# Substitutions in a minibinder against a STAS domain protein

Target, a STAS domain-containing protein from Betaproteobacteria: MTDTVAEITKIDGKWLVSGSLLIGDVESLLAQRIMVNGSPSLEVDMSGVTEVDSIAISLLFEWLREAGMNQTRLVYSNLPASLTSLASLYGVLDFIPQAAGHAAAH

Starting design, an 85-residue minibinder: SKEIEESIERLKRFIVRSVSALARDFFPEEEVEEVFEKGLEEELDELMKEFLEEVKKGKISEAEFVDILMKVAISKLNELKRERQ

Modelled complex:
Amino acid sequence: MTDTVAEITKIDGKWLVSGSLLIGDVESLLAQRIMVNGSPSLEVDMSGVTEVDSIAISLLFEWLREAGMNQTRLVYSNLPASLTSLASLYGVLDFIPQAAGHAAAH
Amino acid sequence: SKEIEESIERLKRFIVRSVSALARDFFPEEEVEEVFEKGLEEELDELMKEFLEEVKKGKISEAEFVDILMKVAISKLNELKRERQ
């Protein structure tokens, strides 16, 4: 069955997110509740994300909240252009911490 | 139908919690909890009262309604931000 609504591959200090982040996908991820445990820092690489809608922005904020509660420094990298555009439209792009190497593109 | 309602209710609570966390960048935690978060929750609950049945009937998609909830929540955050500048 297609329980790949968003796959997260965990590699020491980094999560690789792939698949779609639509309403059903985000809800499934939130139900697991085990996504933000462990290391003192976490990079969430979004390069494998293929589709998003507005709820994906709230997912990013929720993981930031949970990381903060667990004293984990979280940054995102390789945000899909569609997600960046939505966050910019909503005026909240500045709230999304991005990895320095990703943001160095000018 | 009950699955749709439960799903949207969970997402609403998620939106309230997530956006309220951003408000903590501008305000003391007590003010965020007692004023902003409660006010946001009330506003989204009113939207639930008004439109959830249309969502359950499929006249408004779940994604469209969640987008509306997000826009209202972000608008409230941005209003608060402007009031404090």

The site is a largely helical face of the target, where nonpolar Ile23, Leu30, Ile55, Phe61 and Phe95 lie among Glu27, Ser54, Ser58, Glu62, Arg65 and Tyr90. The binder meets it with helices 1 and 3. All structures and effects here come from prediction, not measurement, and real binding may differ.

Each candidate is made from the running best and compared with it. Substitutions are always in the binder.

## 1. Phe14→Val and Glu42→Lys

Together, Phe14→Val and Glu42→Lys are predicted to boost binding. In helix 1, Phe14 lies against the target's Leu30, Ile55, Ser58, Leu59 and Glu62, whereas valine keeps only Leu30 and Glu62. Position 42, in helix 2, reverses its charge but makes no lasting target contact in either form. The ring may be too bulky for this spot, although neither substitution can be credited alone. Both are carried forward.

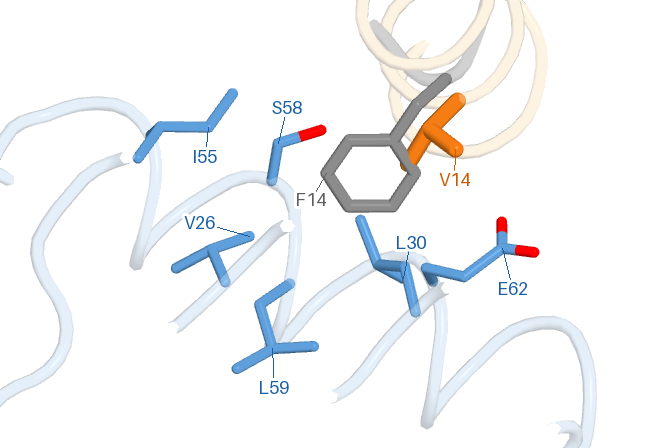
Phe14→Val beside target Leu30, Ile55, Ser58, Leu59 and Glu62, with the old side chain gray, the new one orange and target residues blue. Throughout, dashed lines are the polar contacts of just the one model drawn; only those that persist from model to model count as bonds in the text.

## 2. Leu22→Val

With Leu22→Val, predicted affinity is much higher. Both side chains reach from helix 1 to the target's Phe61 and Phe95, so the contacts alone do not explain the gain. The shorter valine may let the helix settle more comfortably against these aromatic rings. This candidate becomes the running best.

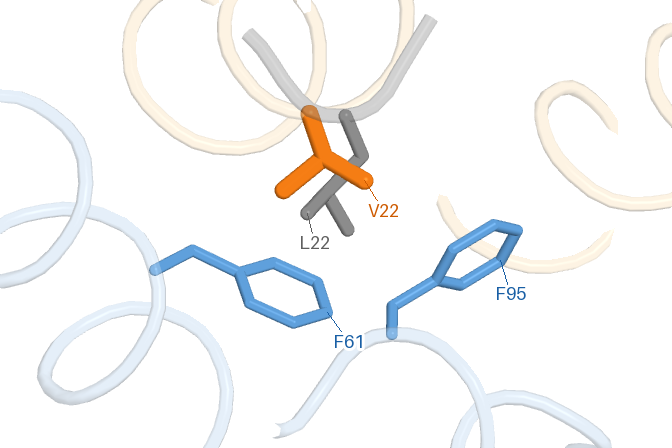
Leu22→Val with target Phe61 and Phe95.

## 3. Val66→Ala

Val66→Ala is predicted to diminish binding sharply. Valine in helix 3 rests against the target's Ile23 and Ile55, which alanine only grazes. The binder's Leu11 also loses target Glu27, and the binder's Glu62 leaves target Ile23. A lone methyl group is probably too small to cover this nonpolar patch, and Val66 stays.

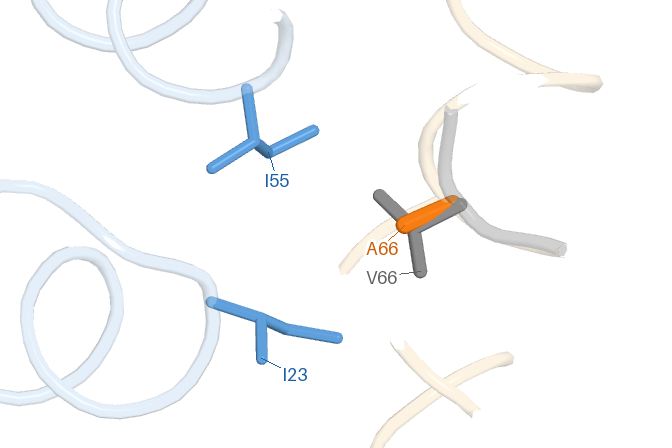
Val66→Ala with target Ile23 and Ile55.

## 4. Ala21→Glu

Predicted affinity is far lower with Ala21→Glu. Like alanine, the glutamate in helix 1 lies against the target's Arg65, but no salt bridge appears despite their opposite charges. Elsewhere, the binder's Glu62 loses target Ile23. The position may leave too little room for a longer, charged side chain. Ala21 is retained.

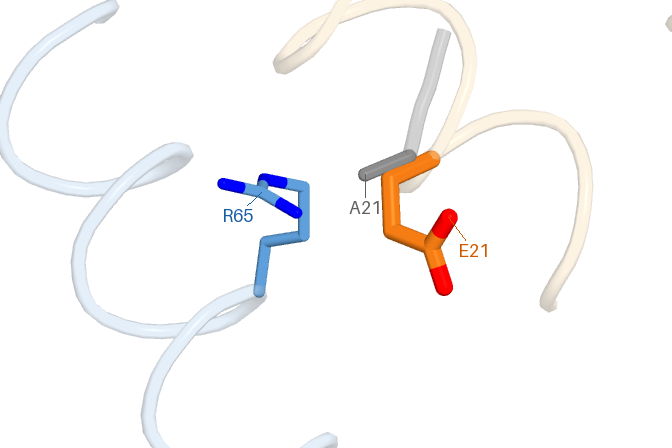
Ala21→Glu with target Arg65.

## 5. Leu11→Gly

Leu11→Gly brings a large drop in predicted affinity and is not kept. Leucine in helix 1 spans the target's Ile23, Glu27 and Ile55, while glycine scarcely reaches the isoleucines. The hydrogen bond from binder Ser7 to target Glu27 also disappears. Binder Arg10 and Ser18 gain packing against target Glu27 and Ser58, respectively, but this apparently cannot replace the leucine. Glycine also tends to destabilize helices.

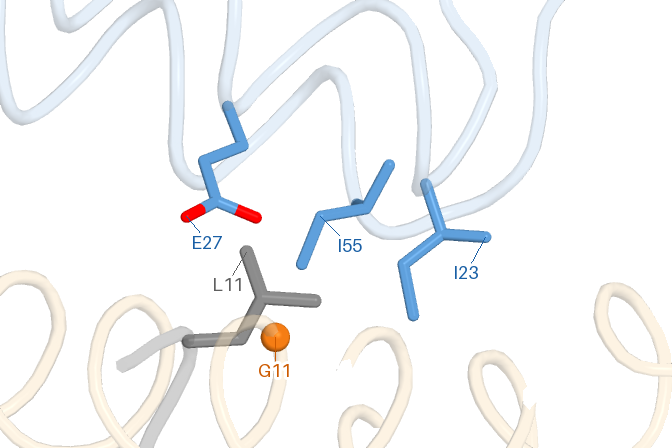
Leu11→Gly with target Ile23, Glu27 and Ile55.

## 6. Leu11→Val

Leu11→Val is predicted to diminish binding greatly. Valine still meets the target's Ile23 and Ile55 but falls short of Glu27, against which binder Arg10 now lies. Taken with the glycine result, this suggests that nonpolar character is not enough: leucine's length, and perhaps its greater preference for helices, also matter. Leu11 remains.

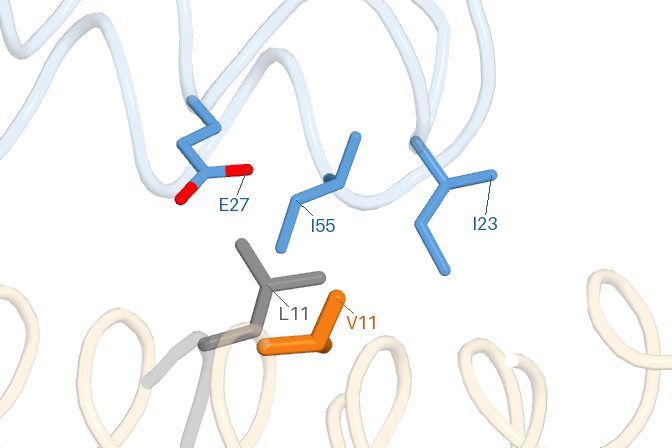
Leu11→Val with target Ile23, Glu27 and Ile55.

## 7. Asp67→Tyr

For Asp67→Tyr, predicted affinity is much lower. Aspartate in helix 3 forms hydrogen bonds with the target's Ser54 and Tyr90, despite sitting near the like charge of target Asp53. The variant cannot be placed reliably on the target, so its contacts are unknown. A large ring plausibly disrupts this compact polar arrangement. The running best is unchanged.

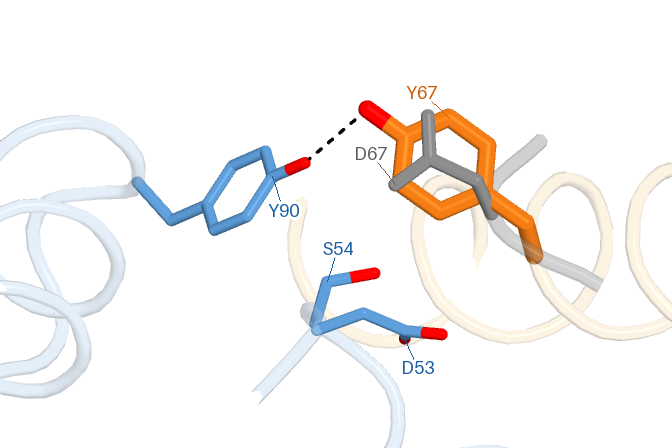
Asp67→Tyr with target Asp53, Ser54 and Tyr90.

## 8. Val66→Phe and Ile74→Thr

Combining Val66→Phe with Ile74→Thr, both in helix 3, lowers predicted affinity. Phenylalanine keeps valine's contacts with the target's Ile23 and Ile55, while threonine keeps isoleucine's contact with target Tyr90 and adds Val92. The binder's Glu62 loses target Ile23. Crowding by the ring or a hydroxyl in nonpolar surroundings could be responsible, but their effects cannot be separated. Neither is adopted.

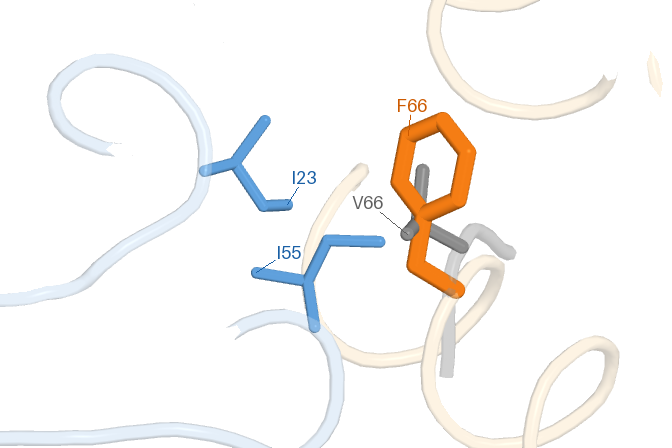
Val66→Phe with target Ile23 and Ile55.

## 9. Lys71→Tyr

Lys71→Tyr is predicted to diminish binding substantially. The lysine in helix 3 lies along the target's Tyr90, whereas the new tyrosine finds no consistent partner on the target. A bulky, rigid ring may be harder to accommodate here than a flexible chain, though the contacts leave the size of the loss unexplained. Lys71 stays.

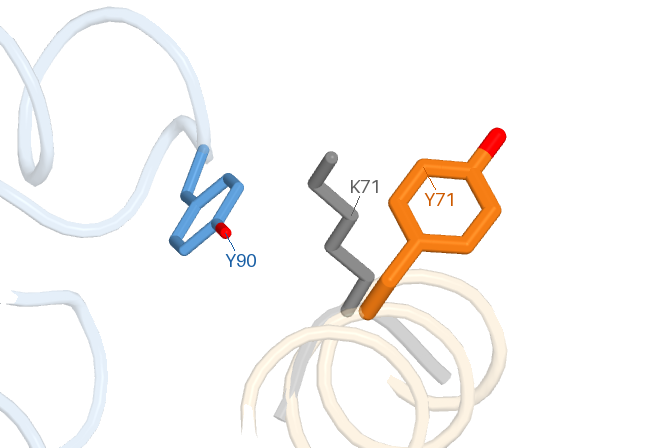
Lys71→Tyr with target Tyr90.

## 10. Lys71→Glu

Predicted affinity is essentially unchanged by Lys71→Glu. Glutamate only brushes the target's Tyr90, and the salt bridge between binder Lys81 and target Asp94 is lost. Neither a positive charge at position 71 nor close contact between it and Tyr90 seems essential, so the tyrosine variant probably suffers from more than a missing contact. The running best keeps lysine.

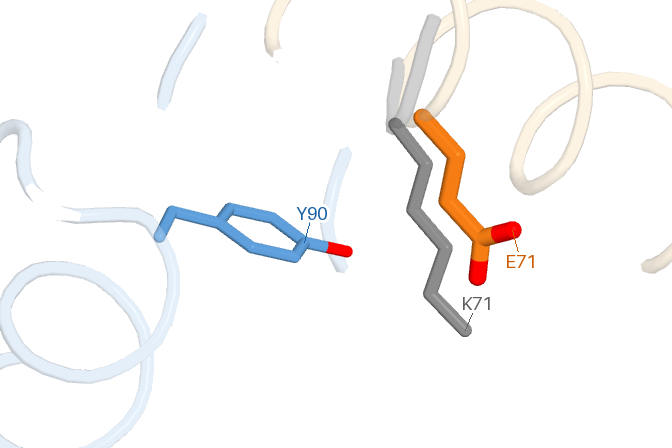
Lys71→Glu with target Tyr90.

## 11. Leu77→Tyr

With Leu77→Tyr, predicted affinity falls steeply. Leucine in helix 3 sits against the target's Phe95, but the variant has no dependable modelled position from which to read contacts. Tyrosine's larger ring and hydroxyl may fit poorly into this nonpolar area. Leu77 is retained.

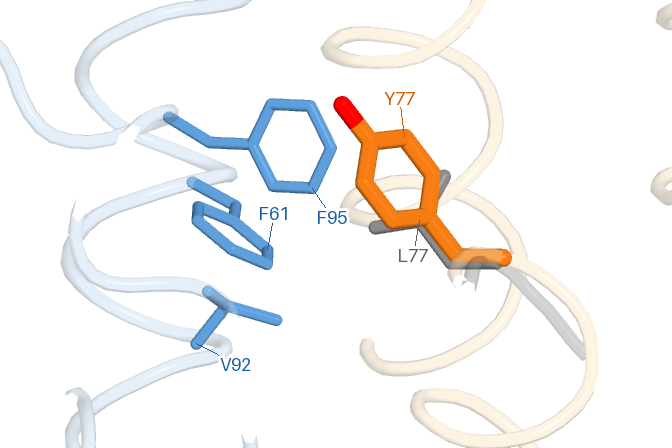
Leu77→Tyr, laid onto the earlier design's pose, with target Phe61, Val92 and Phe95.

## 12. Lys71→Gln

Lys71→Gln leaves predicted affinity about the same. Glutamine makes only glancing contact with the target's Tyr90, where lysine lies more closely. Positive, negative and neutral side chains thus fare similarly here, which suggests that a flexible, polar chain matters more than charge. The substitution is not carried forward.

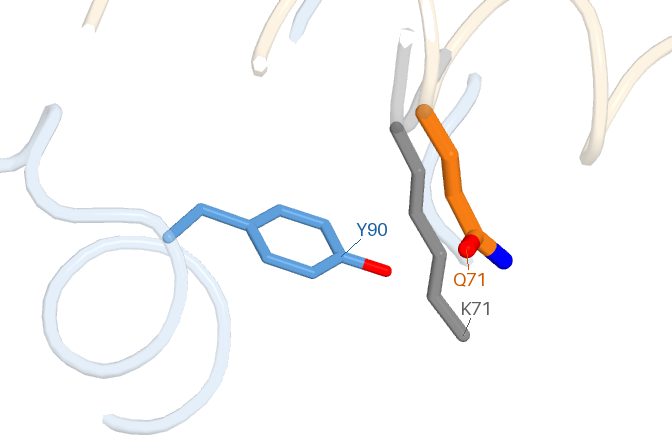
Lys71→Gln with target Tyr90.

## 13. Asp67→Leu

Asp67→Leu is predicted to diminish binding severely, and how the variant sits on the target is uncertain. Leucine is much closer to aspartate in size than tyrosine is, but it cannot form the hydrogen bonds to target Ser54 and Tyr90. Both replacements remove the charge near target Asp53, so the carboxylate's polar contacts appear to outweigh any repulsion. Asp67 stays.

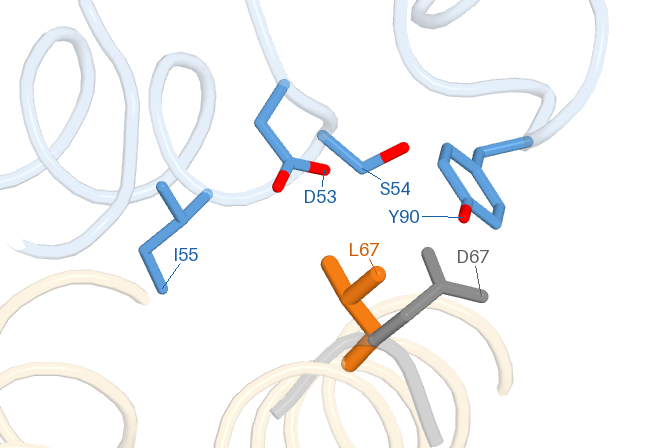
Asp67→Leu with target Asp53, Ser54, Ile55 and Tyr90.

## 14. Ala21→Arg and Ala63→Leu

Predicted affinity is much lower when Ala21→Arg and Ala63→Leu are made together. Arginine keeps alanine's contact with the target's Arg65, bringing bulk and a like charge. In helix 3, leucine presses against target Ile23 and Asp53, which alanine hardly reaches, and the binder's Glu62 loses Ile23. Limited room at position 21 would fit both this and the glutamate result, but Leu63 could equally be responsible here. Both alanines remain.

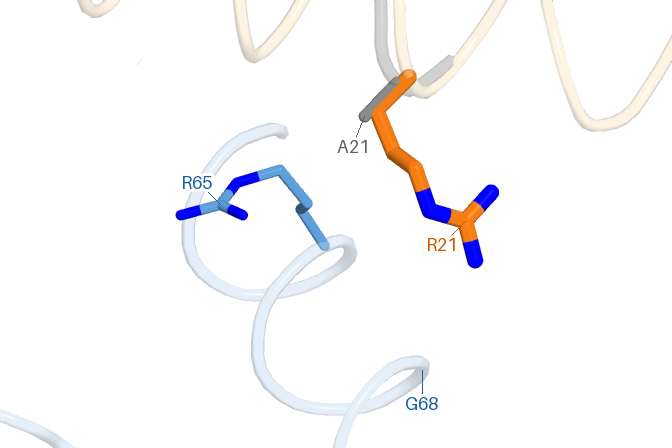
Ala21→Arg with target Arg65 and Gly68.

## 15. Val14→Leu

Val14→Leu is predicted to boost binding. In the running best, valine meets only the target's Leu30, and leucine extends the contact to Ser58 and Glu62. Binder Leu11 loses target Ile23, while the binder's Glu62 and Asp67 are no longer close to the like charges of target Glu27 and Asp53, respectively. Leucine probably fills this space better than valine, without the bulk of a ring. The candidate becomes the running best.

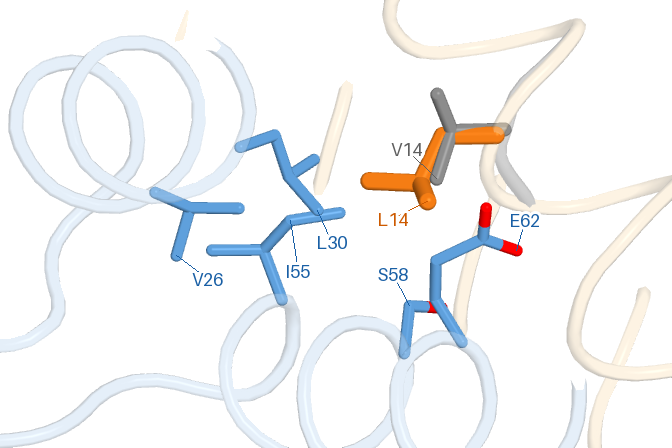
Val14→Leu with target Val26, Leu30, Ile55, Ser58 and Glu62.

## 16. Val66→Ile

Val66→Ile makes no appreciable difference to predicted affinity. Isoleucine meets the target's Ile23 and Ile55 just as valine does, while binder Val19 loses contact with target Phe61. Either branched side chain appears large enough to cover the patch, unlike alanine. Val66 is kept.

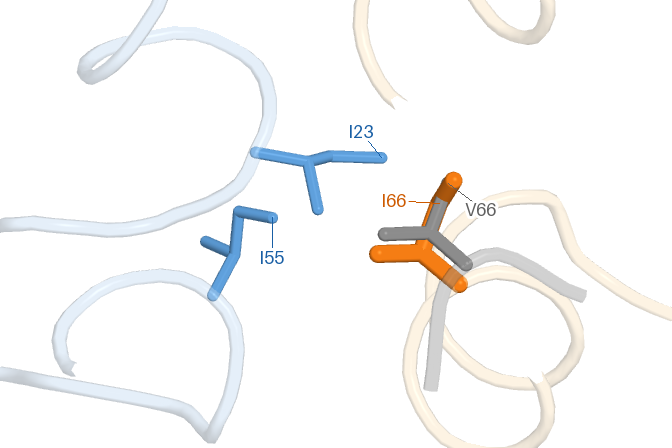
Val66→Ile with target Ile23 and Ile55.

## The final design

The best design overall is candidate 15, which differs from the start by Phe14→Leu, Leu22→Val and Glu42→Lys. Its predicted affinity is much higher than that of the starting design, and its interface is modelled with confidence.

Final sequence: SKEIEESIERLKRLIVRSVSAVARDFFPEEEVEEVFEKGLEKELDELMKEFLEEVKKGKISEAEFVDILMKVAISKLNELKRERQ

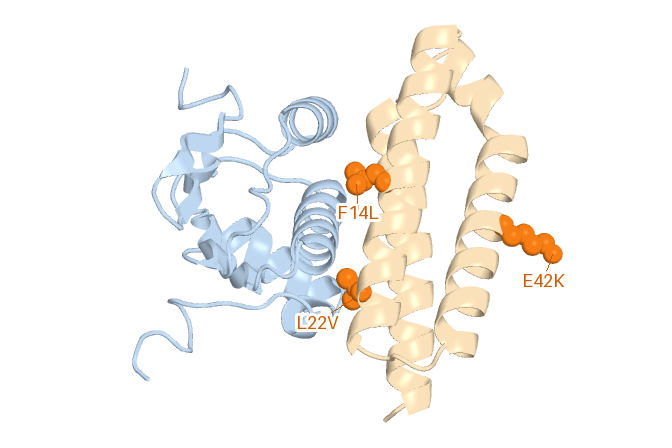
The whole final complex, with the target pale blue, the binder pale orange and the side chains that differ from the start shown as orange spheres.

## What the target wants from a binder

The predictions favor aliphatic side chains of closely matched size. In helix 1, these are leucine at 11, leucine over valine at 14 beside target Leu30, and valine over leucine at 22 against target Phe61 and Phe95. Alanine is favored at 21, next to target Arg65. In helix 3, they favor valine or isoleucine at 66 over target Ile23 and Ile55, and leucine at 77 against target Phe95.

Among polar positions, the predictions favor aspartate at 67, which hydrogen-bonds to target Ser54 in the final model. Position 71 accepts lysine, glutamate or glutamine.

Other modelled contacts come from positions that were not varied. Binder Arg10, Arg17 and Lys81 form salt bridges with target Glu27, Glu62 and Asp94, respectively. Binder Ser18 hydrogen-bonds to target Ser58, and binder Asn78 to the backbone of target Tyr90. Binder Ile15 and Met70 cover target Ile55, while binder Phe26 and Phe27 flank target Phe95.

The predictions argue against shrinking positions 11 or 66, placing glutamate at 21, using leucine at 67, and introducing tyrosine at 67, 71 or 77.